# Designing a nanobody against the DUF4325 domain-containing protein from Flavobacteriales

Target sequence: MEINLGDFKNSYSSVFTGRPQGKLARQKLNLDKIDNSSEVIYVIIPDGVSSINPSFFLGLFFDSYKKLKDKFNTKYKFKFLSNNPETINVLQENINDALRNAHNSVNVDFNNLFKL

Starting nanobody: QVQLVESGGGLVQPGGSLRLSCAASGFTFSYYSMNWYRQVPGQGLEWVTSISMFGSTSYADSVKGRFTVSRDNPKSTVSLQMNSLKPEDTGVYYCMASGMSVELGDHWGQGTQVTVSS

In silico complex, binder last:
């Protein structure tokens, strides 16, 4: 199954930004239901995208990461349609940084739960 | 070139310990989840353990409490400490790297033999 993030960016922008925009994309894609399936999901990053903001990524995928944890990268695979290797490297760094943020946020929430 | 090289296998008595290592080269190690699989004689390939890009671990029920996976991103290595070994742990142990994107791909090592026998 493929999902294309091109449907959720501003036509005047090469950047995905904003946690509200990410949350809206999550709702439109129905990722809560998709996260319960056994399918591998290919996330398409269209040509012309130069960066993905961590807040947009977390709006879209934080709840999926929280549920799936170490299985997130088994469930979701990213695919970059850019022909520019430097753009692909930047996008991979953006996703890695956002996943690190998701990982850190989940661990903080878990620790706070046990302190109550 | 992309390479995963397992080492540390060998012959050990029941109750003994081994430490497996997997050295990675030719790719950005921190973008991969790392996995250990084993091929046990008379059985297919069995998942043993995984460690995420950021250190979260999971284990097959058969090895929980006995095996510990760890990773060292600066050294591009993943390790498997195997304690309280049993004859049923005998097999060829494979390191596997799973990338976060299609462009990164998945990579397999050649395997290292672990034999638990008196």
């Amino acid at each position: 199954m493929e999902i294309n993030l091109g449907d959720f960016k501003n036509s005047y922008s090469s950047v995905f930004t904003g946690r509200p925009q990410g949350k809206l994309a999550r709702q439109k894609l129905n990722l809560d239901k998709i996260d319960n399936s056994s399918e591998v999901i290919y996330v398409i990053i269209p040509d012309g995208v130069s960066s993905i903001n961590p807040s947009f990524f977390l709006g879209l995928f934080f709840d999926s990461y929280k549920k799936l944890k170490d299985k997130f990268n088994t469930k979701y695979k990213f695919k970059f349609l850019s022909n520019n290797p430097e753009t692909i490297n930047v996008l991979q760094e953006n996703i890695n940084d956002a996943l690190r943020n998701a990982h850190n946020s989940v661990n903080v929430d878990f620790n706070n739960l046990f302190k109550l | 070139q992309v390479q995963l090289v397992e080492s540390g296998g060998g012959l050990v008595q029941p109750g003994g310990s081994l430490r497996l290592s997997c050295a990675a080269s030719g790719f950005t190690f921190s973008y991969y989840s790392m996995n250990w699989y084993r091929q046990v004689p008379g059985q297919g390939l069995e998942w043993v353990t995984s460690i995420s890009m950021f250190g979260s671990t999971s284990y097959a029920d058969s090895v929980k409490g006995r095996f510990t996976v760890s990773r060292d991103n600066p050294k591009s290595t993943v390790s498997l400490q195997m304690n309280s070994l049993k004859p049923e742990d005998t097999g060829v142990y494979y390191c596997m790297a799973s990338g976060m994107s299609v462009e990164l791909g998945d990579h397999w090592g050649q395997g290292t033999q672990v034999t638990v026998s008196s």

Every structure here, and every verdict on binding, comes from computed predictions of the interface, not from a laboratory measurement. Both chains are numbered sequentially from the first residue shown, so the nanobody numbers do not follow an antibody numbering scheme.

## Trial 1: S56N

S56 sits in CDR2 of the nanobody, where its small side chain only grazes D70 and H103 of the target. The replacement is asparagine, which is also polar and uncharged but larger.

Computed binding stays level, so S56 is kept. N56 does rest against the target's D70, more firmly than serine did. The likely reason for the flat result is that one polar side chain has been swapped for another at a lightly used spot.

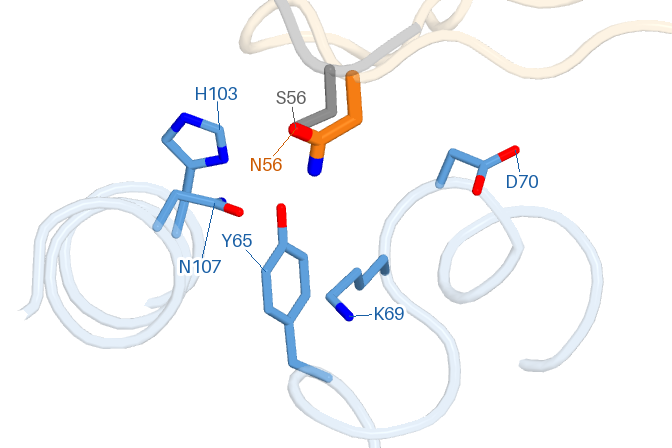
Close-up of S56N, with the old side chain gray, the new one orange and the target's residues blue, including K69, D70 and H103. In every panel, a dashed line is a polar contact in that particular model; the text goes by what most predictions agree on, which may be fewer bonds.

## Trial 2: S30R and S98A

Two replacements arrive together. S30, in CDR1, makes only slight contact with the target's N96. S98, at the start of the CDR3 contact region, hydrogen-bonds to the target's K77. They become arginine and alanine.

The pair is predicted to bind better, and both replacements are carried forward. R30 forms a salt bridge with the target's E93, and the neighboring binder residue Y31 gains a hydrogen bond to E93 as well. A98 has no lasting contact of its own. Opposite charges meeting at E93 probably help, but this trial alone cannot divide the credit between the two changes.

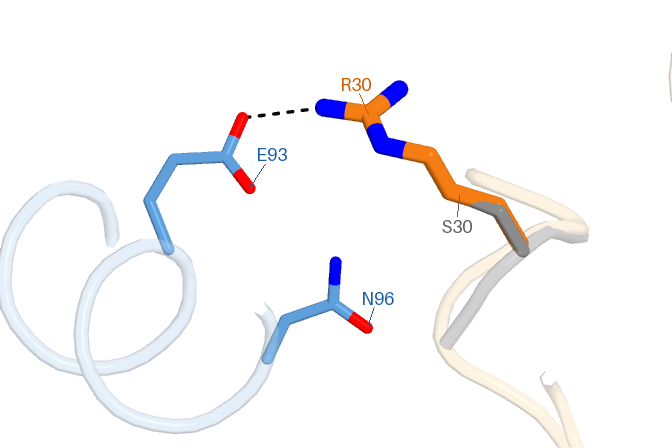
Close-up of S30R, showing the old and new side chains near E93 and N96 of the target.

## Trial 3: S56Y and L104T

In the best design so far, S56 lies against the target's D70, and L104, late in CDR3, packs against the target's Q92. Tyrosine replaces the first, a big aromatic for a small polar residue. Threonine replaces the second, which is smaller and more polar than leucine.

The double change is far less likely to bind, by the model, and neither replacement is kept. The prediction gives no trustworthy placement for Y56 or T104, so there are no new contacts to interpret. Since the two came together, either could be responsible.

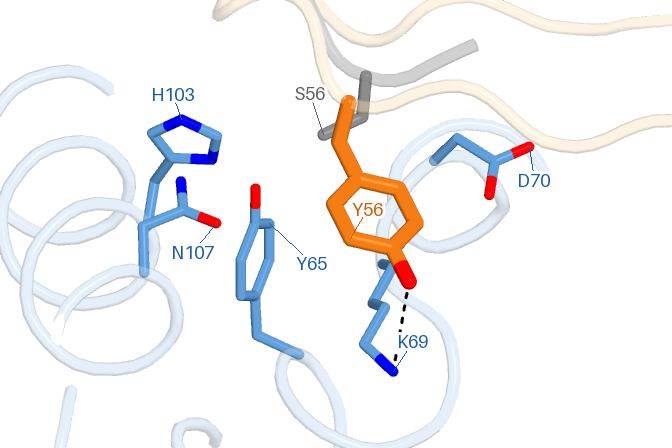
Close-up of S56Y, with target residues Y65, K69, D70, H103 and N107 drawn around it.

## Trial 4: S58N and E103W

S58, in CDR2, hydrogen-bonds to the target's D70 through both its backbone and its side chain. E103, in CDR3, lies against K79 and F80 of the target, and its side chain hydrogen-bonds to the backbone of F80. The replacements are asparagine at 58 and tryptophan at 103.

Computed binding goes down, and the best design so far stands. N58 still touches D70, but without the hydrogen bonds. W103 turns to the target's I88 and Q92, leaving K79 and F80. The binder's S50 picks up contact with D70. Lost hydrogen bonds at both positions are a plausible cause, though the trial cannot say which matters more.

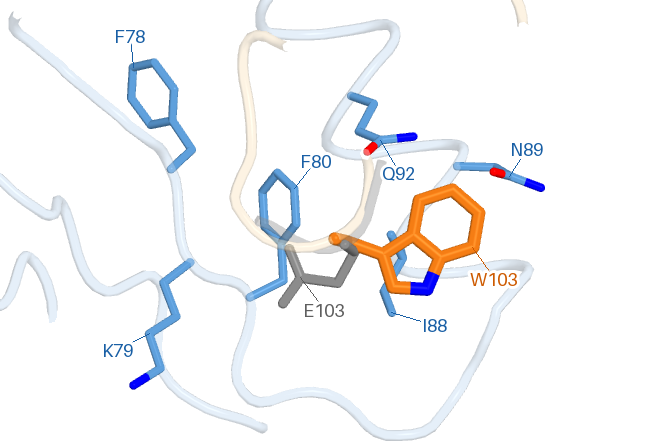
Close-up of E103W, with target residues F78, K79, F80, I88, N89 and Q92 drawn.

## Trial 5: M53Y

M53 is in CDR2, lightly touching N73, N96 and L99 of the target. Tyrosine replaces this flexible, nonpolar side chain with a rigid aromatic ring carrying a hydroxyl.

The change is expected to reduce affinity greatly, so M53 stays. No reliable position emerges for Y53, and the contacts therefore do not explain the size of the drop. The stiffer, bulkier ring may simply be hard to accommodate here.

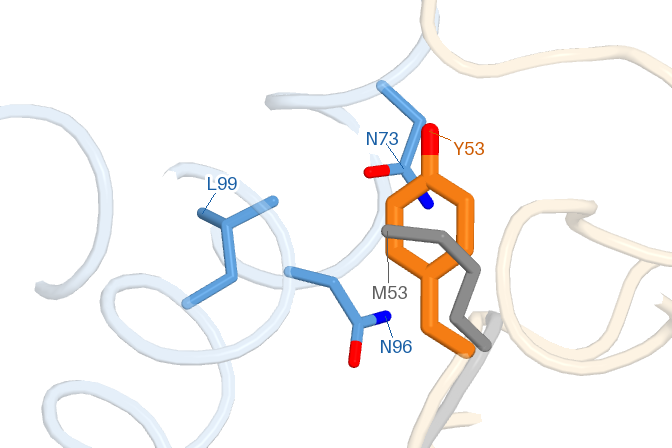
Close-up of M53Y beside target residues N73, N96 and L99.

## Trial 6: F54D

F54, next door in CDR2, packs against N96, L99, R100 and H103 on a helix of the target. Aspartate puts a short, negatively charged side chain where a large aromatic one was.

This version is predicted to bind far worse, and F54 is retained. The model cannot place D54 with any confidence. A likely reason is the loss of the broad nonpolar surface that phenylalanine offers L99; a negative charge does not replace it, even with R100 close by.

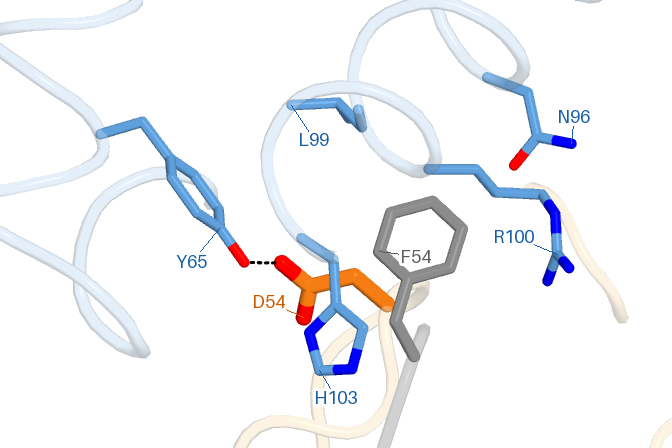
Close-up of F54D, with target residues Y65, N96, L99, R100 and H103 drawn.

## Trial 7: S56N and S101M

S56N returns, now paired with a change in CDR3. S56 rests against the target's D70. S101 packs against F78 and F80 and hydrogen-bonds to Q92, all on the target. Methionine at 101 is longer and cannot offer serine's hydroxyl.

Computed binding falls sharply, and both replacements are dropped. Neither new side chain is placed reliably. S56N was neutral when tried alone in the starting design, which casts more suspicion on S101M, but the background has changed since then and the pair is not separated here.

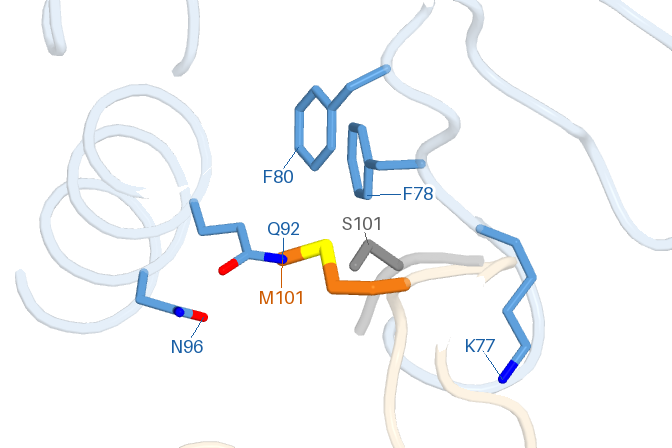
Close-up of S101M, with target residues K77, F78, F80, Q92 and N96 drawn.

## Trial 8: E103D

E103 contacts K79 and F80 of the target, and its side chain hydrogen-bonds to F80's backbone. Aspartate keeps the negative charge but is one carbon shorter.

The design is less likely to bind, by the model, so glutamate remains. D103 only brushes F80 and I88, and the hydrogen bond is gone. The shorter side chain probably falls short of the contacts glutamate makes, which suggests that charge alone is not enough at this position.

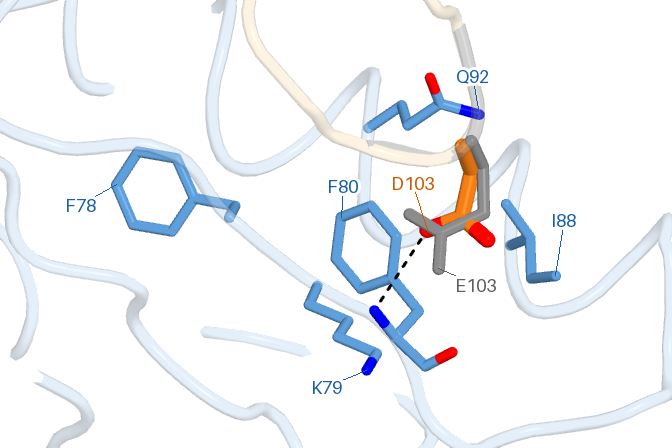
Close-up of E103D, with target residues F78, K79, F80, I88 and Q92 drawn.

## Trial 9: L104D

L104 packs against the target's Q92 from late in CDR3. Here aspartate takes its place, trading a nonpolar side chain for a charged one.

Predicted affinity drops by a large margin, and L104 is kept. D104 has no dependable placement in the model. The loss of nonpolar bulk is a reasonable suspect, though the single contact with Q92 hardly accounts for so large an effect.

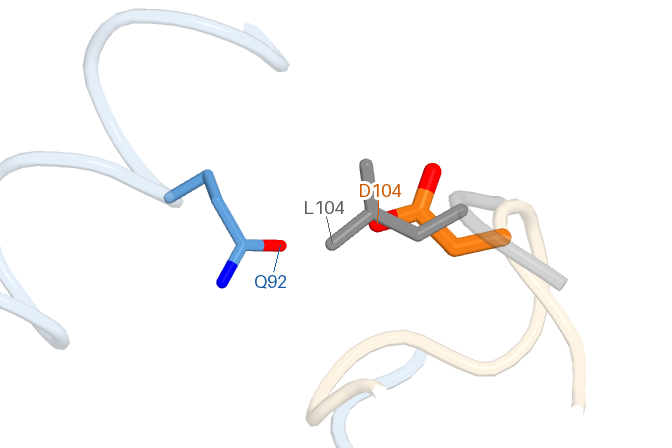
Close-up of L104D next to Q92 of the target.

## Trial 10: R30M

This trial revisits R30, the CDR1 arginine that forms a salt bridge with the target's E93. Methionine is also long, but uncharged.

Computed binding goes down, and arginine stays. M30 finds no stable partner on the target, and Y31 loses its hydrogen bond to E93 too. The binder's framework residue W47 gains contact with the target's K71, without making up the difference. This isolates position 30: with A98 in place, arginine is favored over methionine, most likely because its positive charge suits E93.

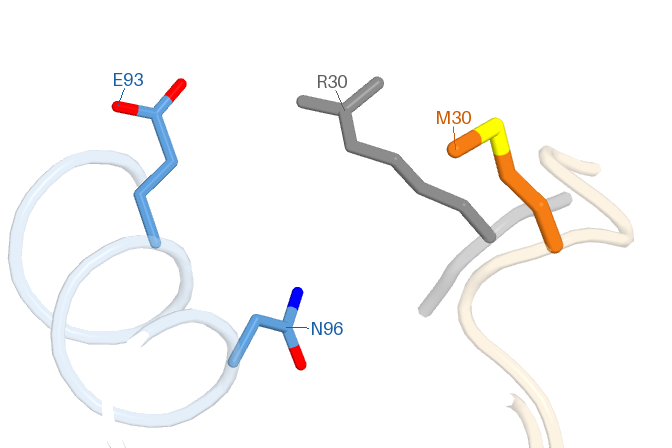
Close-up of R30M, with target residues E93 and N96 drawn.

## Trial 11: S101F and E103G

Two CDR3 positions change together. S101 touches F78 and F80 of the target and hydrogen-bonds to Q92; E103 touches K79 and F80 and hydrogen-bonds to F80's backbone. Phenylalanine goes in at 101 and glycine at 103.

The pair is predicted to bind worse, and neither is adopted. F101 does reach more of the target, packing on F78, F80, Q92 and I95, but serine's hydrogen bond is lost. G103 makes no lasting contact. Nearby, the binder's M100 shifts onto N73, F78 and L99 and leaves Q92 and N96, while S52 loses D70. Glycine has no side chain to replace glutamate's contacts, which may outweigh the added aromatic packing.

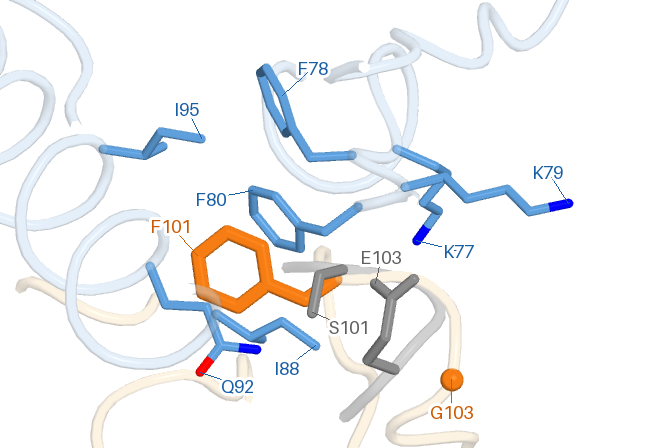
Close-up of S101F and E103G, with target residues K77, F78, K79, F80, I88, Q92 and I95 drawn.

## Trial 12: G99I

G99 sits in CDR3 and uses its backbone to hydrogen-bond to the target's K77. Isoleucine adds a bulky, branched side chain.

The replacement is expected to reduce affinity, so glycine is kept. I99 packs against the target's Q92, but the hydrogen bond to K77 disappears. The neighboring M100 leaves Q92 and N96 for F72 and N73, M53 gains N96, and S52 loses D70. The added bulk probably disturbs how this stretch of the loop settles on the target.

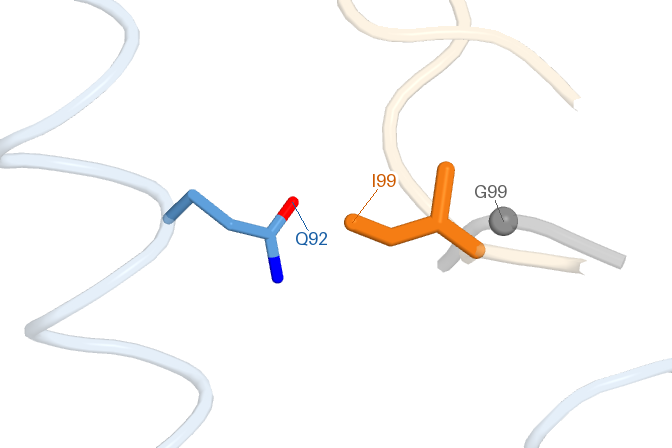
Close-up of G99I beside Q92 of the target.

## Trial 13: L104Q

L104, still packed on the target's Q92, is now replaced by glutamine. The new side chain is of broadly similar size, but polar and uncharged.

By the model, this version is much less likely to bind, and leucine remains. Q104 cannot be placed with confidence. Because glutamine carries no charge, the trouble with L104D was probably not charge alone; the position seems to want a nonpolar side chain.

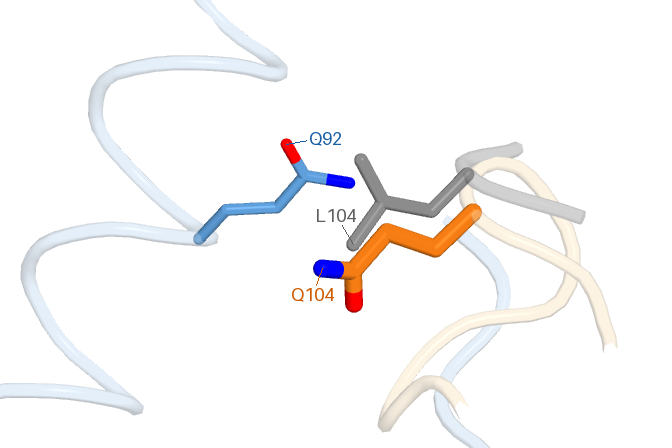
Close-up of L104Q beside Q92 of the target.

## Trial 14: S52G

S52, in CDR2, packs against the target's D70. Glycine removes its side chain altogether.

Computed binding goes up by a large margin, and G52 is carried forward. G52 itself barely meets D70, yet its neighbors gain: S50 now packs on D70, S33 on N73 and W47 on K71 of the target. Removing a side chain may let the surrounding residues sit closer, although these modest contacts do not fully explain so large a gain.

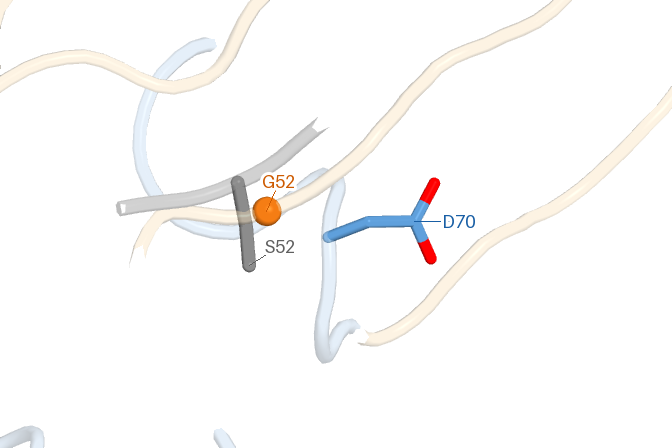
Close-up of S52G beside D70 of the target.

## Trial 15: F54M

F54 packs on L99, R100 and H103 of the target, and its backbone hydrogen-bonds to H103. Methionine is nonpolar too, but flexible and not aromatic.

This version is predicted to bind worse, and F54 holds its place. M54 keeps every listed contact, including the backbone hydrogen bond. Around it, S33 loses the target's N73 and S50 loses D70, while S56 gains D70. The missing aromatic ring is the likely reason, since the contacts at position 54 look unchanged.

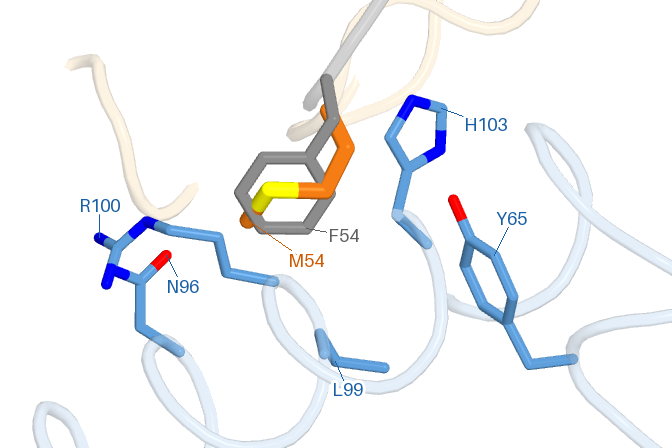
Close-up of F54M, with target residues Y65, N96, L99, R100 and H103 drawn.

## Trial 16: M100F

M100 lies near the middle of the CDR3 contact region. Its backbone pairs with the backbone of the target's F78, and its side chain packs on Q92, I95 and N96. Phenylalanine replaces a flexible nonpolar side chain with an aromatic one.

The change is expected to enhance affinity, and F100 joins the best design so far. The backbone pairing and all three packing contacts remain, and L99 of the target is added. More nonpolar contact, with I95 and L99 together, probably accounts for the gain.

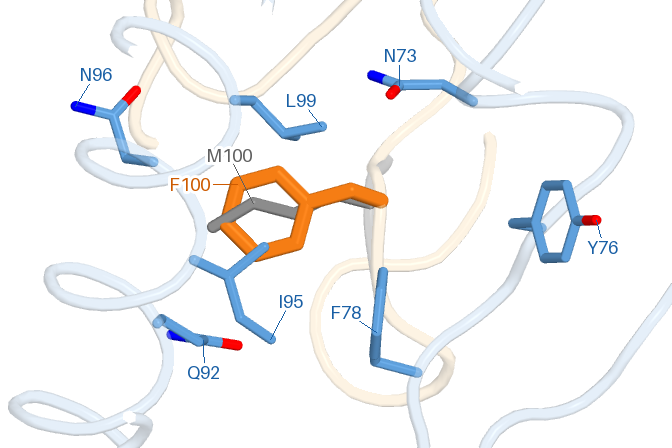
Close-up of M100F, with target residues N73, Y76, F78, Q92, I95, N96 and L99 drawn.

## Trial 17: L104D

The aspartate replacement is tried again, now with G52 and F100 present. L104 still packs on the target's Q92.

Again the design is predicted to bind far worse, and leucine stays. D104 holds no lasting contact, S33 and S50 lose N73 and D70 of the target, and S101 loses F78. As before, a charged side chain seems a poor substitute for a nonpolar one here.

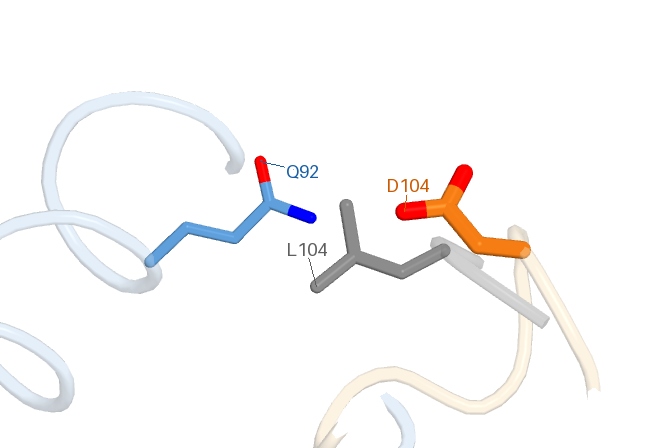
Close-up of L104D beside Q92 of the target, in the design carrying G52 and F100.

## Trial 18: F54G

Glycine now replaces F54, whose side chain packs on L99, R100 and H103 of the target and whose backbone hydrogen-bonds to H103.

Computed binding drops steeply, so phenylalanine is kept. G54 preserves the backbone hydrogen bond, but the packing is gone. S56 gains a hydrogen bond to D70's backbone and E103 touches I88, while S33 and A98 each lose their contact with N73. The backbone bond evidently cannot stand in for the aromatic side chain in the model.

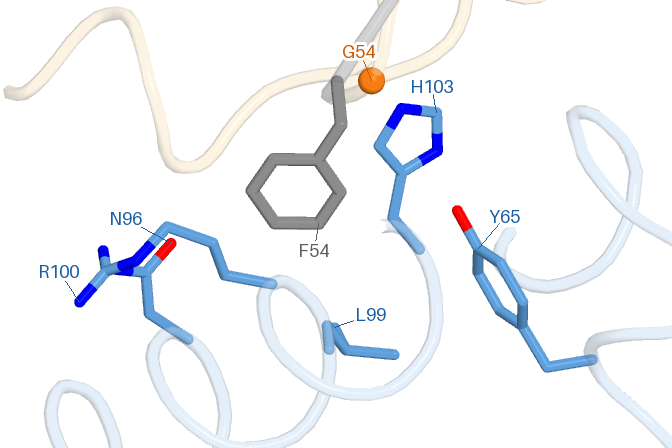
Close-up of F54G, with target residues Y65, N96, L99, R100 and H103 drawn.

## Trial 19: S101D

S101 packs on F78 and F80 of the target and hydrogen-bonds to Q92. Aspartate is somewhat larger and negatively charged.

The replacement is expected to reduce affinity greatly, and serine remains. D101 keeps Q92 and F80 but loses F78. F100 and V102 gain F78, yet E103 loses both its contacts with F80, and L104 loses Q92. A charge placed against the aromatic F78 and F80 is probably unwelcome.

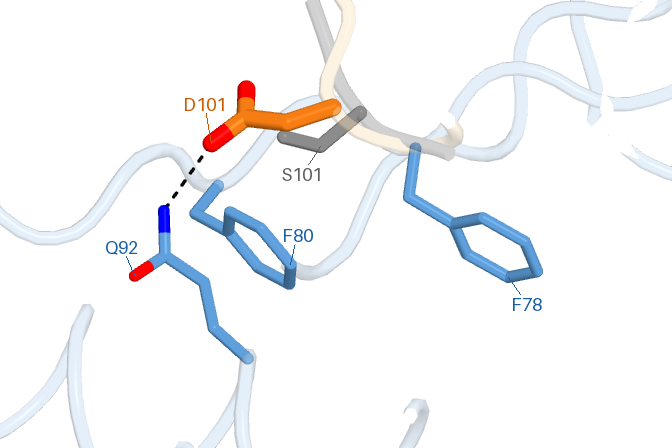
Close-up of S101D, with target residues F78, F80 and Q92 drawn.

## The final design

The best design overall carries S30R, S52G, S98A and M100F, and is predicted to bind far better than the starting nanobody.

Final nanobody: QVQLVESGGGLVQPGGSLRLSCAASGFTFRYYSMNWYRQVPGQGLEWVTSIGMFGSTSYADSVKGRFTVSRDNPKSTVSLQMNSLKPEDTGVYYCMAAGFSVELGDHWGQGTQVTVSS

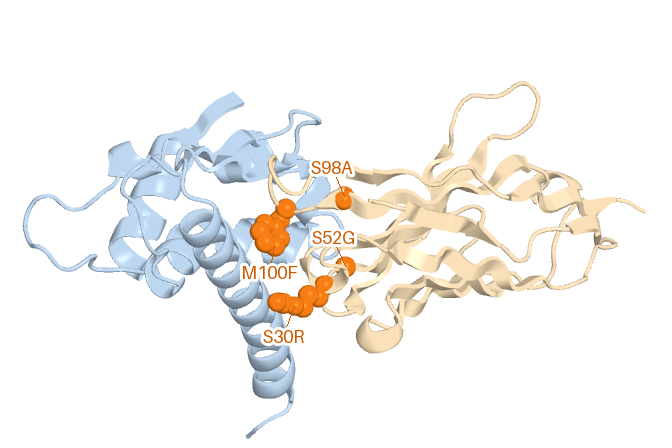
The whole final complex, with the target pale blue, the binder pale orange and the side chains that differ from the start shown as orange spheres.

## What this target wants from a binder

The predictions favor an aromatic side chain at binder position 54, against L99, R100 and H103 of the target: phenylalanine outranks methionine, glycine and aspartate. Position 100 also favors phenylalanine, which outranks methionine over Q92, I95, N96 and L99.

Position 104 favors leucine. Aspartate and glutamine each fail badly there, and threonine does so alongside S56Y. Position 53 favors methionine over tyrosine, so adding an aromatic is not a general remedy.

At position 30, a positive charge facing the target's E93 is favored. At 103, glutamate's length and charge together look best: aspartate alone is worse, while tryptophan and glycine were tried only in pairs. Position 101 favors a small polar serine near F78, F80 and Q92; aspartate is clearly poor, and the evidence against methionine and phenylalanine is tangled with other changes.

Glycine is favored at 52 and 99, where a side chain appears to cost more than it contributes. Position 56 tolerates asparagine in the starting design, while S58N and S98A were never tested alone. D106, which forms a salt bridge with the target's K77, and V102, which pairs with F78, were never varied, so their importance is only suggested by their contacts.

The broad advice is to keep aromatic and nonpolar side chains over the L99 region, match charge at E93, and avoid putting polar or charged groups at 54 and 104. It is also worth checking what the neighbors do, because a residue's own contacts do not always foretell the predicted result.